Fitting an antibody to a Trm112 family protein

A site that mixes oily side chains with acidic ones poses a chemical problem: a binder must shield the first kind from water without leaving the second buried and unpaired. The Trm112 family protein from an Acidimicrobiaceae bacterium offers such a site, built from helix and loops, and the binder here is an antibody Fv. Nothing was made or tested in a laboratory, so every structure and outcome is computed.

Target sequence: MALDTFLLELIEDPADHGVLRYVASRDVLYNPRTRQAYDVRDDIPVLLTSEVRAVDAAEHEEIMNDPSGRDTGRP

Starting antibody: VH: QVQLQQSGAELVRPGTSVKVSCKASGYKFTYSVIEWIKQRPGQGLEWIGVIAILYGIANYNEKFRVKATLTADKSSSTAYMQLSSLTSDDSAVYFCARNNAAYWGQGTLVTVSA VL: DIVMTQAAPSVPVTPGESVSISCRSSKSVEDPNGIVELFWFLQRPGQSPQVLIYRLSKLASGVPDRFSGSGSGTAFTLRISRVEAEDVGVYYCMQNFNVRYTFGSGTRLEIK

Predicted structure:
Amino acid sequence: MALDTFLLELIEDPADHGVLRYVASRDVLYNPRTRQAYDVRDDIPVLLTSEVRAVDAAEHEEIMNDPSGRDTGRP
Amino acid sequence: QVQLQQSGAELVRPGTSVKVSCKASGYKFTYSVIEWIKQRPGQGLEWIGVIAILYGIANYNEKFRVKATLTADKSSSTAYMQLSSLTSDDSAVYFCARNNAAYWGQGTLVTVSA
Amino acid sequence: DIVMTQAAPSVPVTPGESVSISCRSSKSVEDPNGIVELFWFLQRPGQSPQVLIYRLSKLASGVPDRFSGSGSGTAFTLRISRVEAEDVGVYYCMQNFNVRYTFGSGTRLEIK
């Protein structure tokens, strides 16, 4: 299942407070400014800076070009 | 084994308040939302509102904006709904549910009786 | 608010046959990316509701594939093939488009 719409409107990166790119098919909340991703597990975003992973150039392109991607925050 | 365990049945008088609890286990409560849904006897489901636990921010069905107050305690993994100025129309089963109503508590019967 | 209408309060069905349950929304529940925030729930007698379908047609975990969702515009359908006794209960549609969730009035499935 995907993240709750209300939650998506509120989510920001815990470190820089900016929007994240959500891609449901990849279960990821991605920060293109830092090239780091937070996992989504069982529809729960793991918004912990201690649990981020680095994203390489190939994955960056895949995430940013996914047509199902949406930015967090209010539309 | 996601579980939402709700507090027990309440019998209360008109004009008073009641606070229903919803204790979560089996997942990271802090990063979730909890929704609240009303069901009067023999009737359908009516959405009350939602609280985003991490931010402590709630969004309400306009019908319930004055009636209900949604809060949460992260340290106890418990969400709360307080109903104020109770009338007989508030007699119902109240459910809590997680993200997109994917997991539901067992319900709490609230009976408002003079 | 977006009003969800289930015109049929009940639908009888013979075990083993198929049934469709209809739901209509007063407005579109499709976001700019084409995602339709339409859900179906089953409430069995004496139980809490359970999610069956999310985002129009996606099957929730653990739900048998004899349940399917479809629709376009403002008209939506839950189809149950090979109905079993355990399918008895009330079916609700719900929308979560604008973070102001609304449920349909429910359709009771009754086995003949």

Numbering runs sequentially along each chain, without an antibody scheme. Each variant is built from and compared with the parent, the best design so far.

Should we expect heavy-chain S32D+Y55W to leave binding intact, or change it?

Prediction: Change it, much for the worse. In CDR-H1, D32 presses against target I44, which serine only grazed. In CDR-H2, W55 extends the tyrosine's contact with target L10 to L7 and I11. Light-chain I35 gains target S68, and light-chain E37 forms a salt bridge with target R70. However, heavy-chain Y31 loses target L47 and L48, and heavy-chain I57 loses target L10. The lost hydrophobic packing may outweigh the gains.

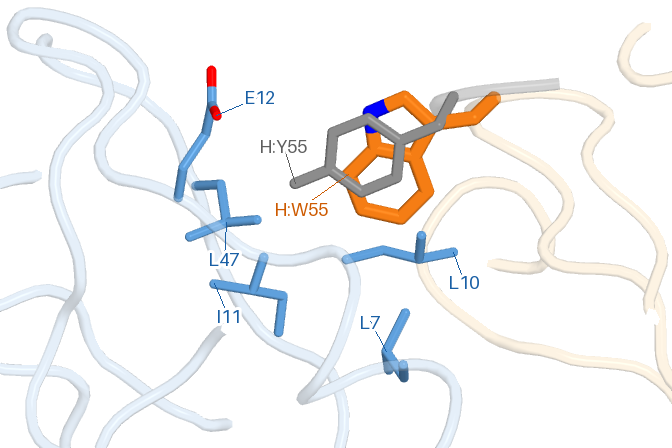
Heavy-chain Y55W with target L7, L10 and I11, showing the old side chain in gray, the new in orange and target residues in blue. These views use one predicted model apiece and draw its polar contacts as dashes; the description keeps to bonds found in a majority of the models.

Briefly: what does heavy-chain Y31W+S32Y do to binding?

Prediction: Impairs it severely. In the parent, heavy-chain Y31 rests on target P45, L47 and L48, while its neighbor S32 brushes target I44. The variant has no reliable bound arrangement, so its contacts are unknown. Enlarging adjacent residues may crowd this target loop.

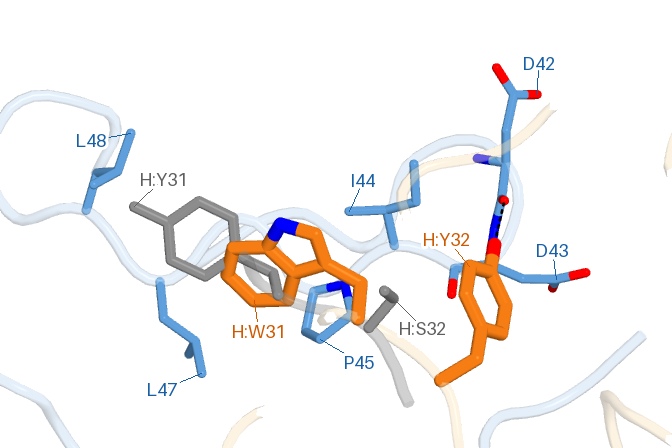
Heavy-chain Y31W+S32Y with target I44, P45, L47 and L48.

Might the heavy-chain Y31F variant bind more poorly?

Prediction: No; it should bind better. Phenylalanine covers target P45, L47 and L48 just as tyrosine did. Only the hydroxyl is gone, and a nonpolar ring probably costs less to bury against proline and leucine. Y31F is carried forward.

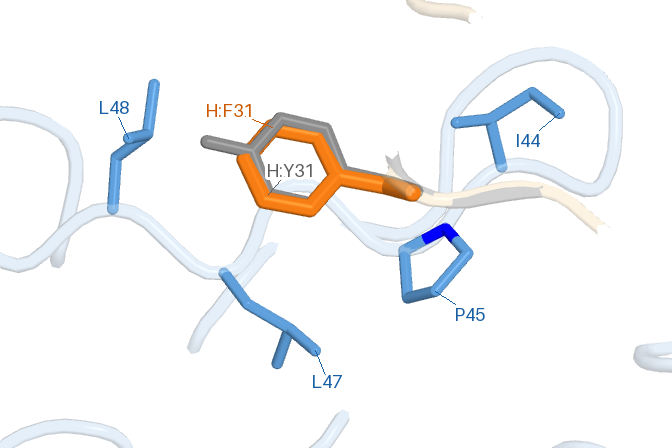
Heavy-chain Y31F with target P45, L47 and L48.

Could you say whether heavy-chain I51V+Y55G is favorable for binding?

Prediction: No, strongly unfavorable. Heavy-chain I51 only skims target F6, whereas heavy-chain Y55 lies against target L10. The variant cannot be placed with confidence. Glycine removes the ring and may loosen CDR-H2, though its effect cannot be separated from the valine's.

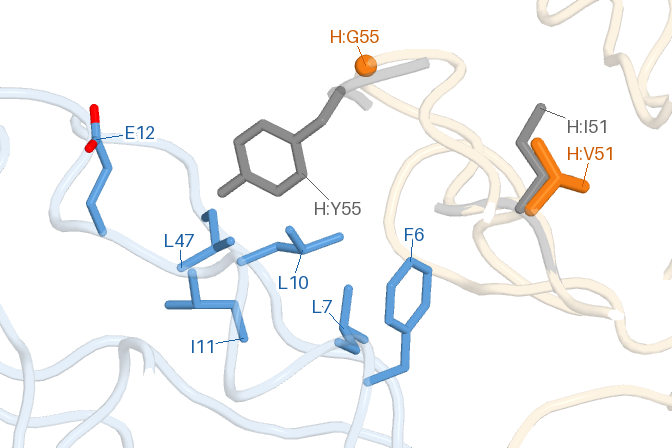
Heavy-chain I51V+Y55G with target F6, L7, L10 and I11.

Should we expect heavy-chain A52Y to preserve binding, or alter it?

Prediction: Alter it, greatly for the worse. This CDR-H2 alanine sits against F6 in the target's helix, and with tyrosine no dependable complex emerges. Where a methyl group already reaches the target, a ring probably lacks room.

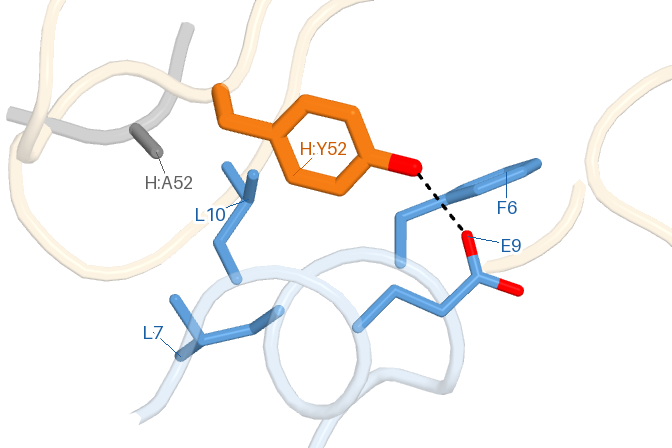
Heavy-chain A52Y with target F6, L7, E9 and L10.

In short: how does heavy-chain Y55F+N59V+R98A with light-chain N33S affect binding?

Prediction: Impairs it badly. In the parent, heavy-chain Y55 and N59 meet target L10 and F6 respectively, and light-chain N33 skirts target P67 through R70. Heavy-chain R98, in CDR-H3, forms a salt bridge with target D42, hydrogen-bonds to its backbone and leans on target I44. The variant's placement is uncertain. Losing the arginine is a plausible cause, but the other mutations may contribute.

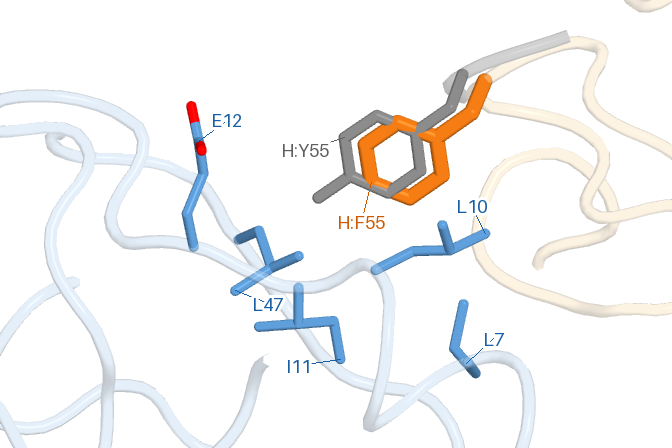
Heavy-chain Y55F with target L7, L10, I11 and E12.

Might heavy-chain K28L+A58S be expected to weaken binding?

Prediction: No; binding should improve. In CDR-H1, leucine lies against target V46 as lysine did, and in CDR-H2, serine remains as marginal to target F6 as alanine was. The contacts do not explain the gain. Leucine may be a better nonpolar partner for valine, but neither mutation is tried alone. Both join the parent.

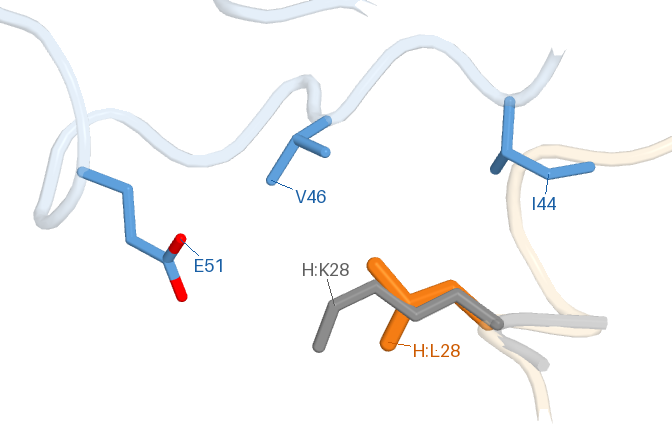
Heavy-chain K28L with target I44, V46 and E51.

Would you call heavy-chain Y27A+L28P+V50F+I57V a favorable change?

Prediction: No, highly unfavorable. The parent's residues meet target I44, V46, F6 and L10, in that order, and the variant yields no trustworthy complex. Shrinking heavy-chain positions 27 and 57 may leave gaps, proline may distort CDR-H1, and phenylalanine may crowd the target's helix.

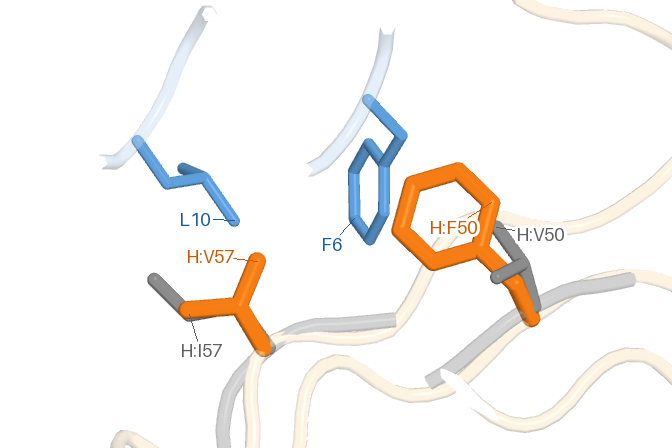
Heavy-chain V50F+I57V, overlaid on the parent's pose, with target F6 and L10.

Should we expect heavy-chain S32A to leave binding as it is, or change it?

Prediction: Change it, for the worse. Both residues merely graze target I44, while heavy-chain N100 trades packing against target M1 for D4. These contacts offer little explanation. The serine hydroxyl may help hold CDR-H1 in shape.

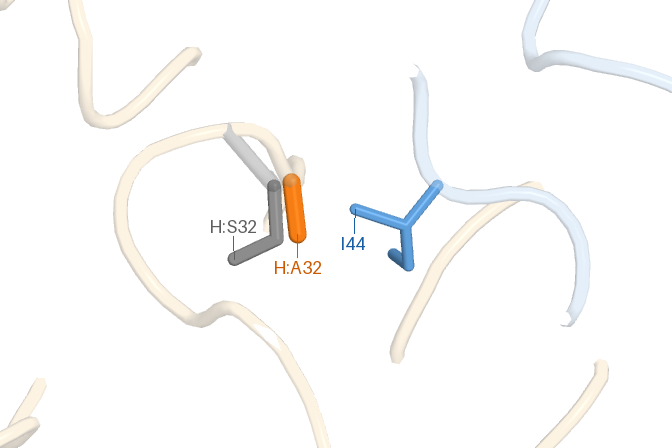
Heavy-chain S32A with target I44.

Briefly: what happens to binding with heavy-chain N99S and light-chain F97L?

Prediction: It suffers greatly. Heavy-chain N99, in CDR-H3, hydrogen-bonds to the backbone of target D43, whereas light-chain F97, in CDR-L3, hardly reaches target T5. No convincing bound structure results. The shorter serine may miss that backbone, though this pair alone cannot assign blame.

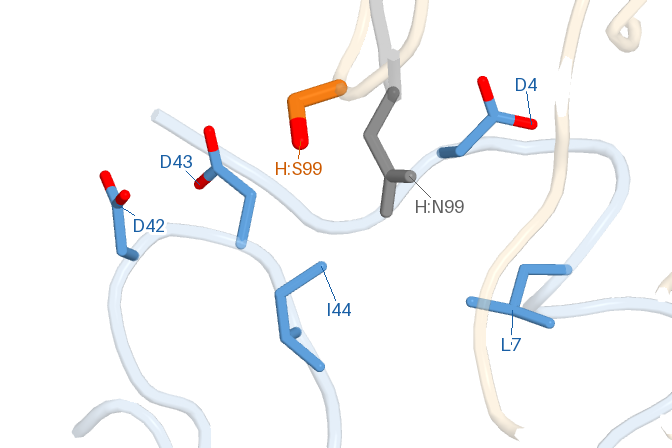
Heavy-chain N99S, overlaid on the parent's pose, with target D42, D43 and I44.

Might the heavy-chain S32L variant bind less well?

Prediction: Yes, far poorer binding is expected. Serine's faint contact with target I44 gives way to a complex too uncertain to interpret. Since alanine also falls short, and aspartate and tyrosine appear in losing pairs, this position seems to favor both small size and a hydroxyl.

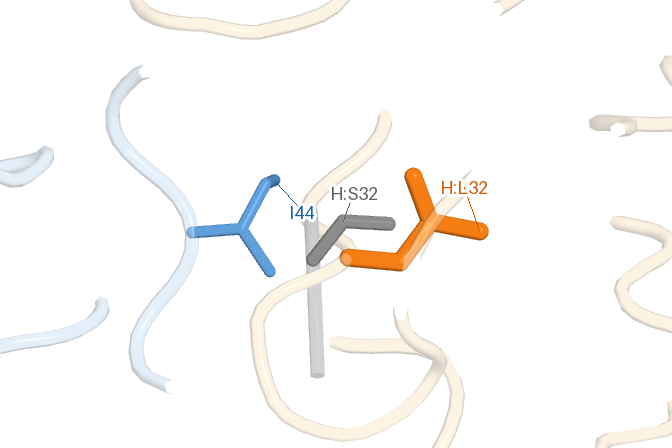
Heavy-chain S32L, overlaid on the parent's pose, with target I44.

Could you say whether heavy-chain Y27W+Y55W with light-chain Y54I+R55I favors binding?

Prediction: No, it is very unfavorable. Heavy-chain W27 gives up target I44 and scarcely reaches V46. Heavy-chain W55 again spreads over target L7, L10 and I11, and again heavy-chain I57 loses L10. The light-chain isoleucines keep contact with target M1 and A2, but framework position 54 loses its hydrogen bond to the M1 backbone, and heavy-chain N100 leaves M1. New polar links from light-chain N33 and E37 to target G69 and R70 apparently do not compensate.

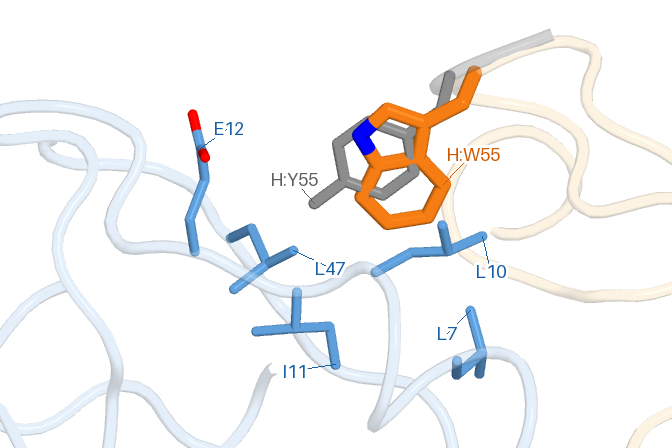
Heavy-chain Y55W with target L7, L10, I11 and E12.

Should we expect heavy-chain N99S alone to leave binding intact, or change it?

Prediction: Change it, much for the worse. The hydrogen bond to the target D43 backbone disappears, and serine finds no lasting contact. The antibody shifts, and heavy-chain Y27, L28 and F31 lose target I44, V46 and P45 respectively. The asparagine thus appears to position the hydrophobic packing of a different antibody loop.

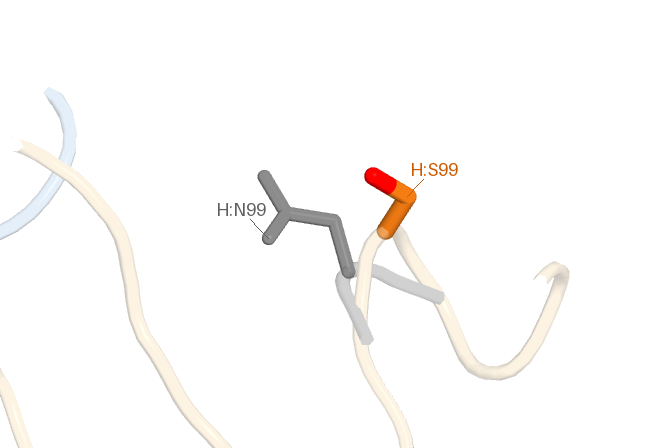
Heavy-chain N99S, with the parent overlaid on the variant's pose and no target residue near enough to draw.

In brief: what does heavy-chain F31R+S58Y do to binding?

Prediction: Impairs it sharply. The parent's F31 covers target P45, L47 and L48, while its S58 just brushes target F6. The variant has no credible placement. A charge probably suits that oily patch poorly, although the bulky tyrosine could also interfere.

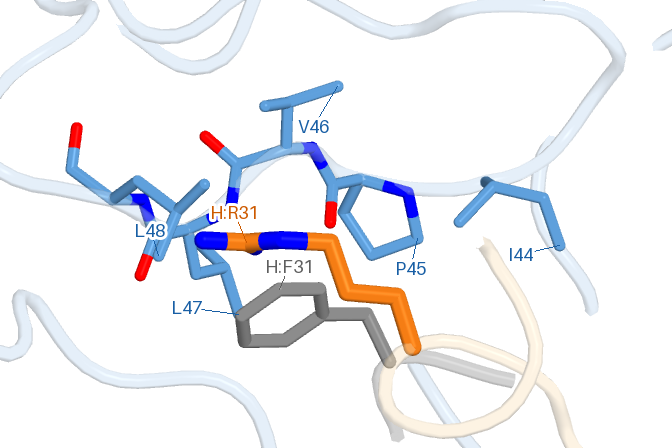
Heavy-chain F31R, overlaid on the parent's pose, with target P45, L47 and L48.

Might heavy-chain L28M+F31G+R98Q with light-chain V99A bind more poorly?

Prediction: Yes, poorer binding is expected. Heavy-chain M28 moves from target V46 to I44, heavy-chain G31 gives up the ring's packing, and heavy-chain Q98 loses the salt bridge and hydrogen bond to target D42. Light-chain A99 still meets target T5 and F6. Light-chain Y54 loses its hydrogen bond to target M1, but light-chain N33 and N96 gain such bonds to target G69 and D4, perhaps softening the damage.

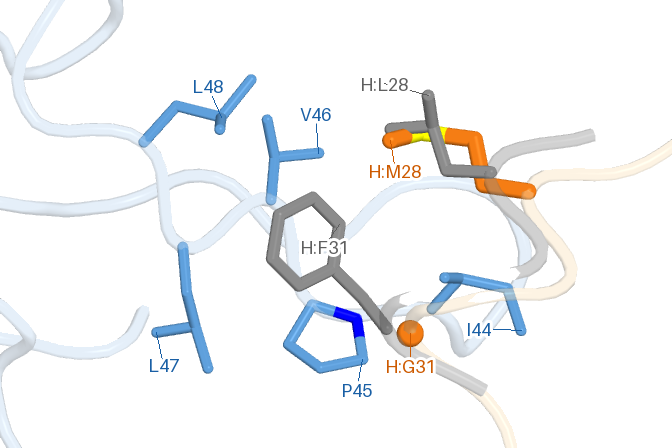
Heavy-chain L28M+F31G with target I44, P45, V46, L47 and L48.

Would you judge heavy-chain F31Y with light-chain V29I+P32K+N96D favorable for binding?

Prediction: No, strongly unfavorable. Tyrosine restores the less favored hydroxyl beside target P45, L47 and L48. Light-chain V29 and P32, in CDR-L1, have no persistent target contact, while light-chain N96 lightly touches target D4 and T5. The new aspartate might repel D4, but without a reliable complex this remains a guess.

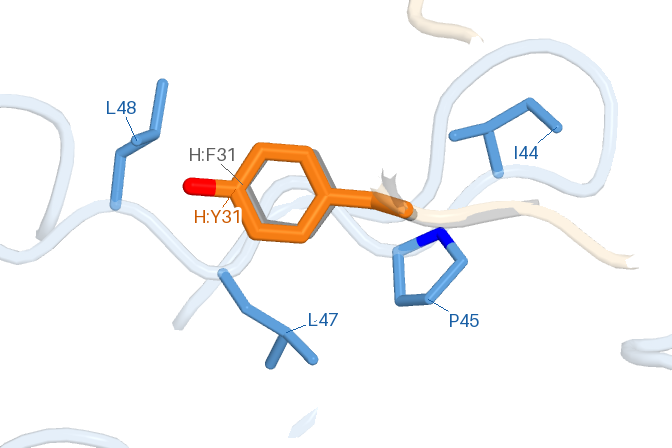
Heavy-chain F31Y, overlaid on the parent's pose, with target P45, L47 and L48.

Should we expect heavy-chain A102K with light-chain N96T+F97L+N98E to leave binding intact, or change it?

Prediction: Change it, for the better. In CDR-H3, alanine's contact with target M1 gives way to a lysine salt bridge with target D42. In CDR-L3, T96 turns a glancing contact into a backbone hydrogen bond with target T5, L97 still only grazes T5, and E98, like the asparagine before it, holds no steady contact. Heavy-chain N100 leaves target M1 and hydrogen-bonds to D43, and light-chain N33 engages target S68. The added polar pairing plausibly explains the gain, though no single mutation can claim it. All are kept.

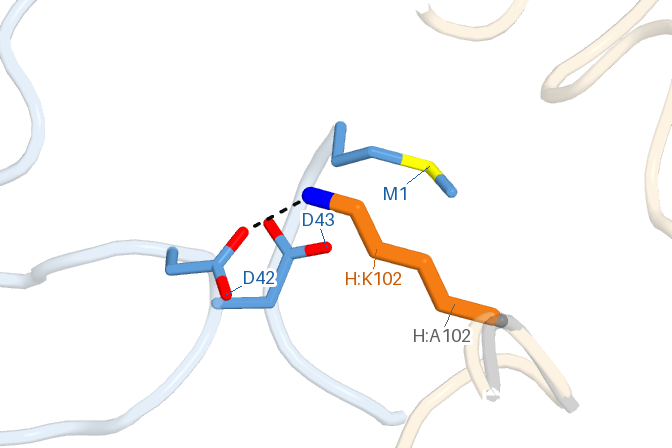
Heavy-chain A102K with target M1, D42 and D43.

The best design overall carries heavy-chain K28L+Y31F+A58S+A102K and light-chain N96T+F97L+N98E. It is predicted to bind far better than the starting antibody, and its interface is modelled with confidence.

Final antibody: VH: QVQLQQSGAELVRPGTSVKVSCKASGYLFTFSVIEWIKQRPGQGLEWIGVIAILYGISNYNEKFRVKATLTADKSSSTAYMQLSSLTSDDSAVYFCARNNAKYWGQGTLVTVSA VL: DIVMTQAAPSVPVTPGESVSISCRSSKSVEDPNGIVELFWFLQRPGQSPQVLIYRLSKLASGVPDRFSGSGSGTAFTLRISRVEAEDVGVYYCMQTLEVRYTFGSGTRLEIK

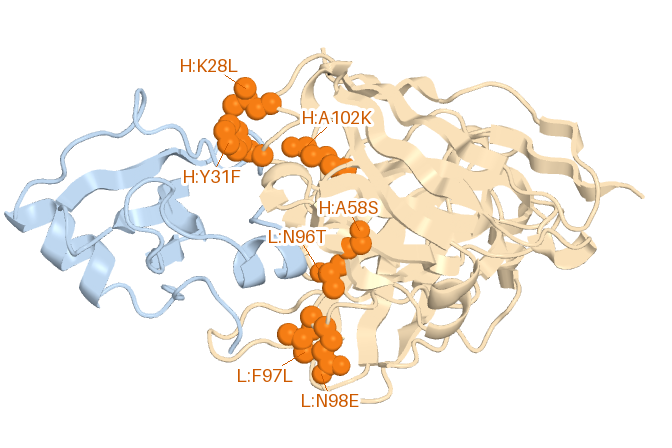
The whole final complex, with the target pale blue, the antibody pale orange and side chains that differ from the start as orange spheres.

The predictions favor a close-fitting hydrophobic cover for the target loop from I44 to L48, supplied by heavy-chain Y27, L28 and F31. Phenylalanine over tyrosine at position 31 is the only gain traced to a single mutation. Against target F6 and L10, they favor a small residue at heavy-chain 52, with heavy-chain V50, Y55, I57 and N59 retained around it.

The target's acidic residues and exposed backbone call for polar partners. Heavy-chain R98 and K102 offer positive charge to target D42, and heavy-chain N99 holds the backbone of target D43, apparently anchoring the pose. Near the target's amino terminus, heavy-chain N100 and light-chain R55, T96 and Y101 supply hydrogen bonds, while light-chain Y54 covers target M1.

In the heavy chain, the predictions argue against shortening N99, putting a large ring at 52 or replacing S32, however minor its contact looks. Less certainly, because these mutations come in groups, they also disfavor removing R98, replacing Y55, or putting charge, extra bulk or glycine at 31.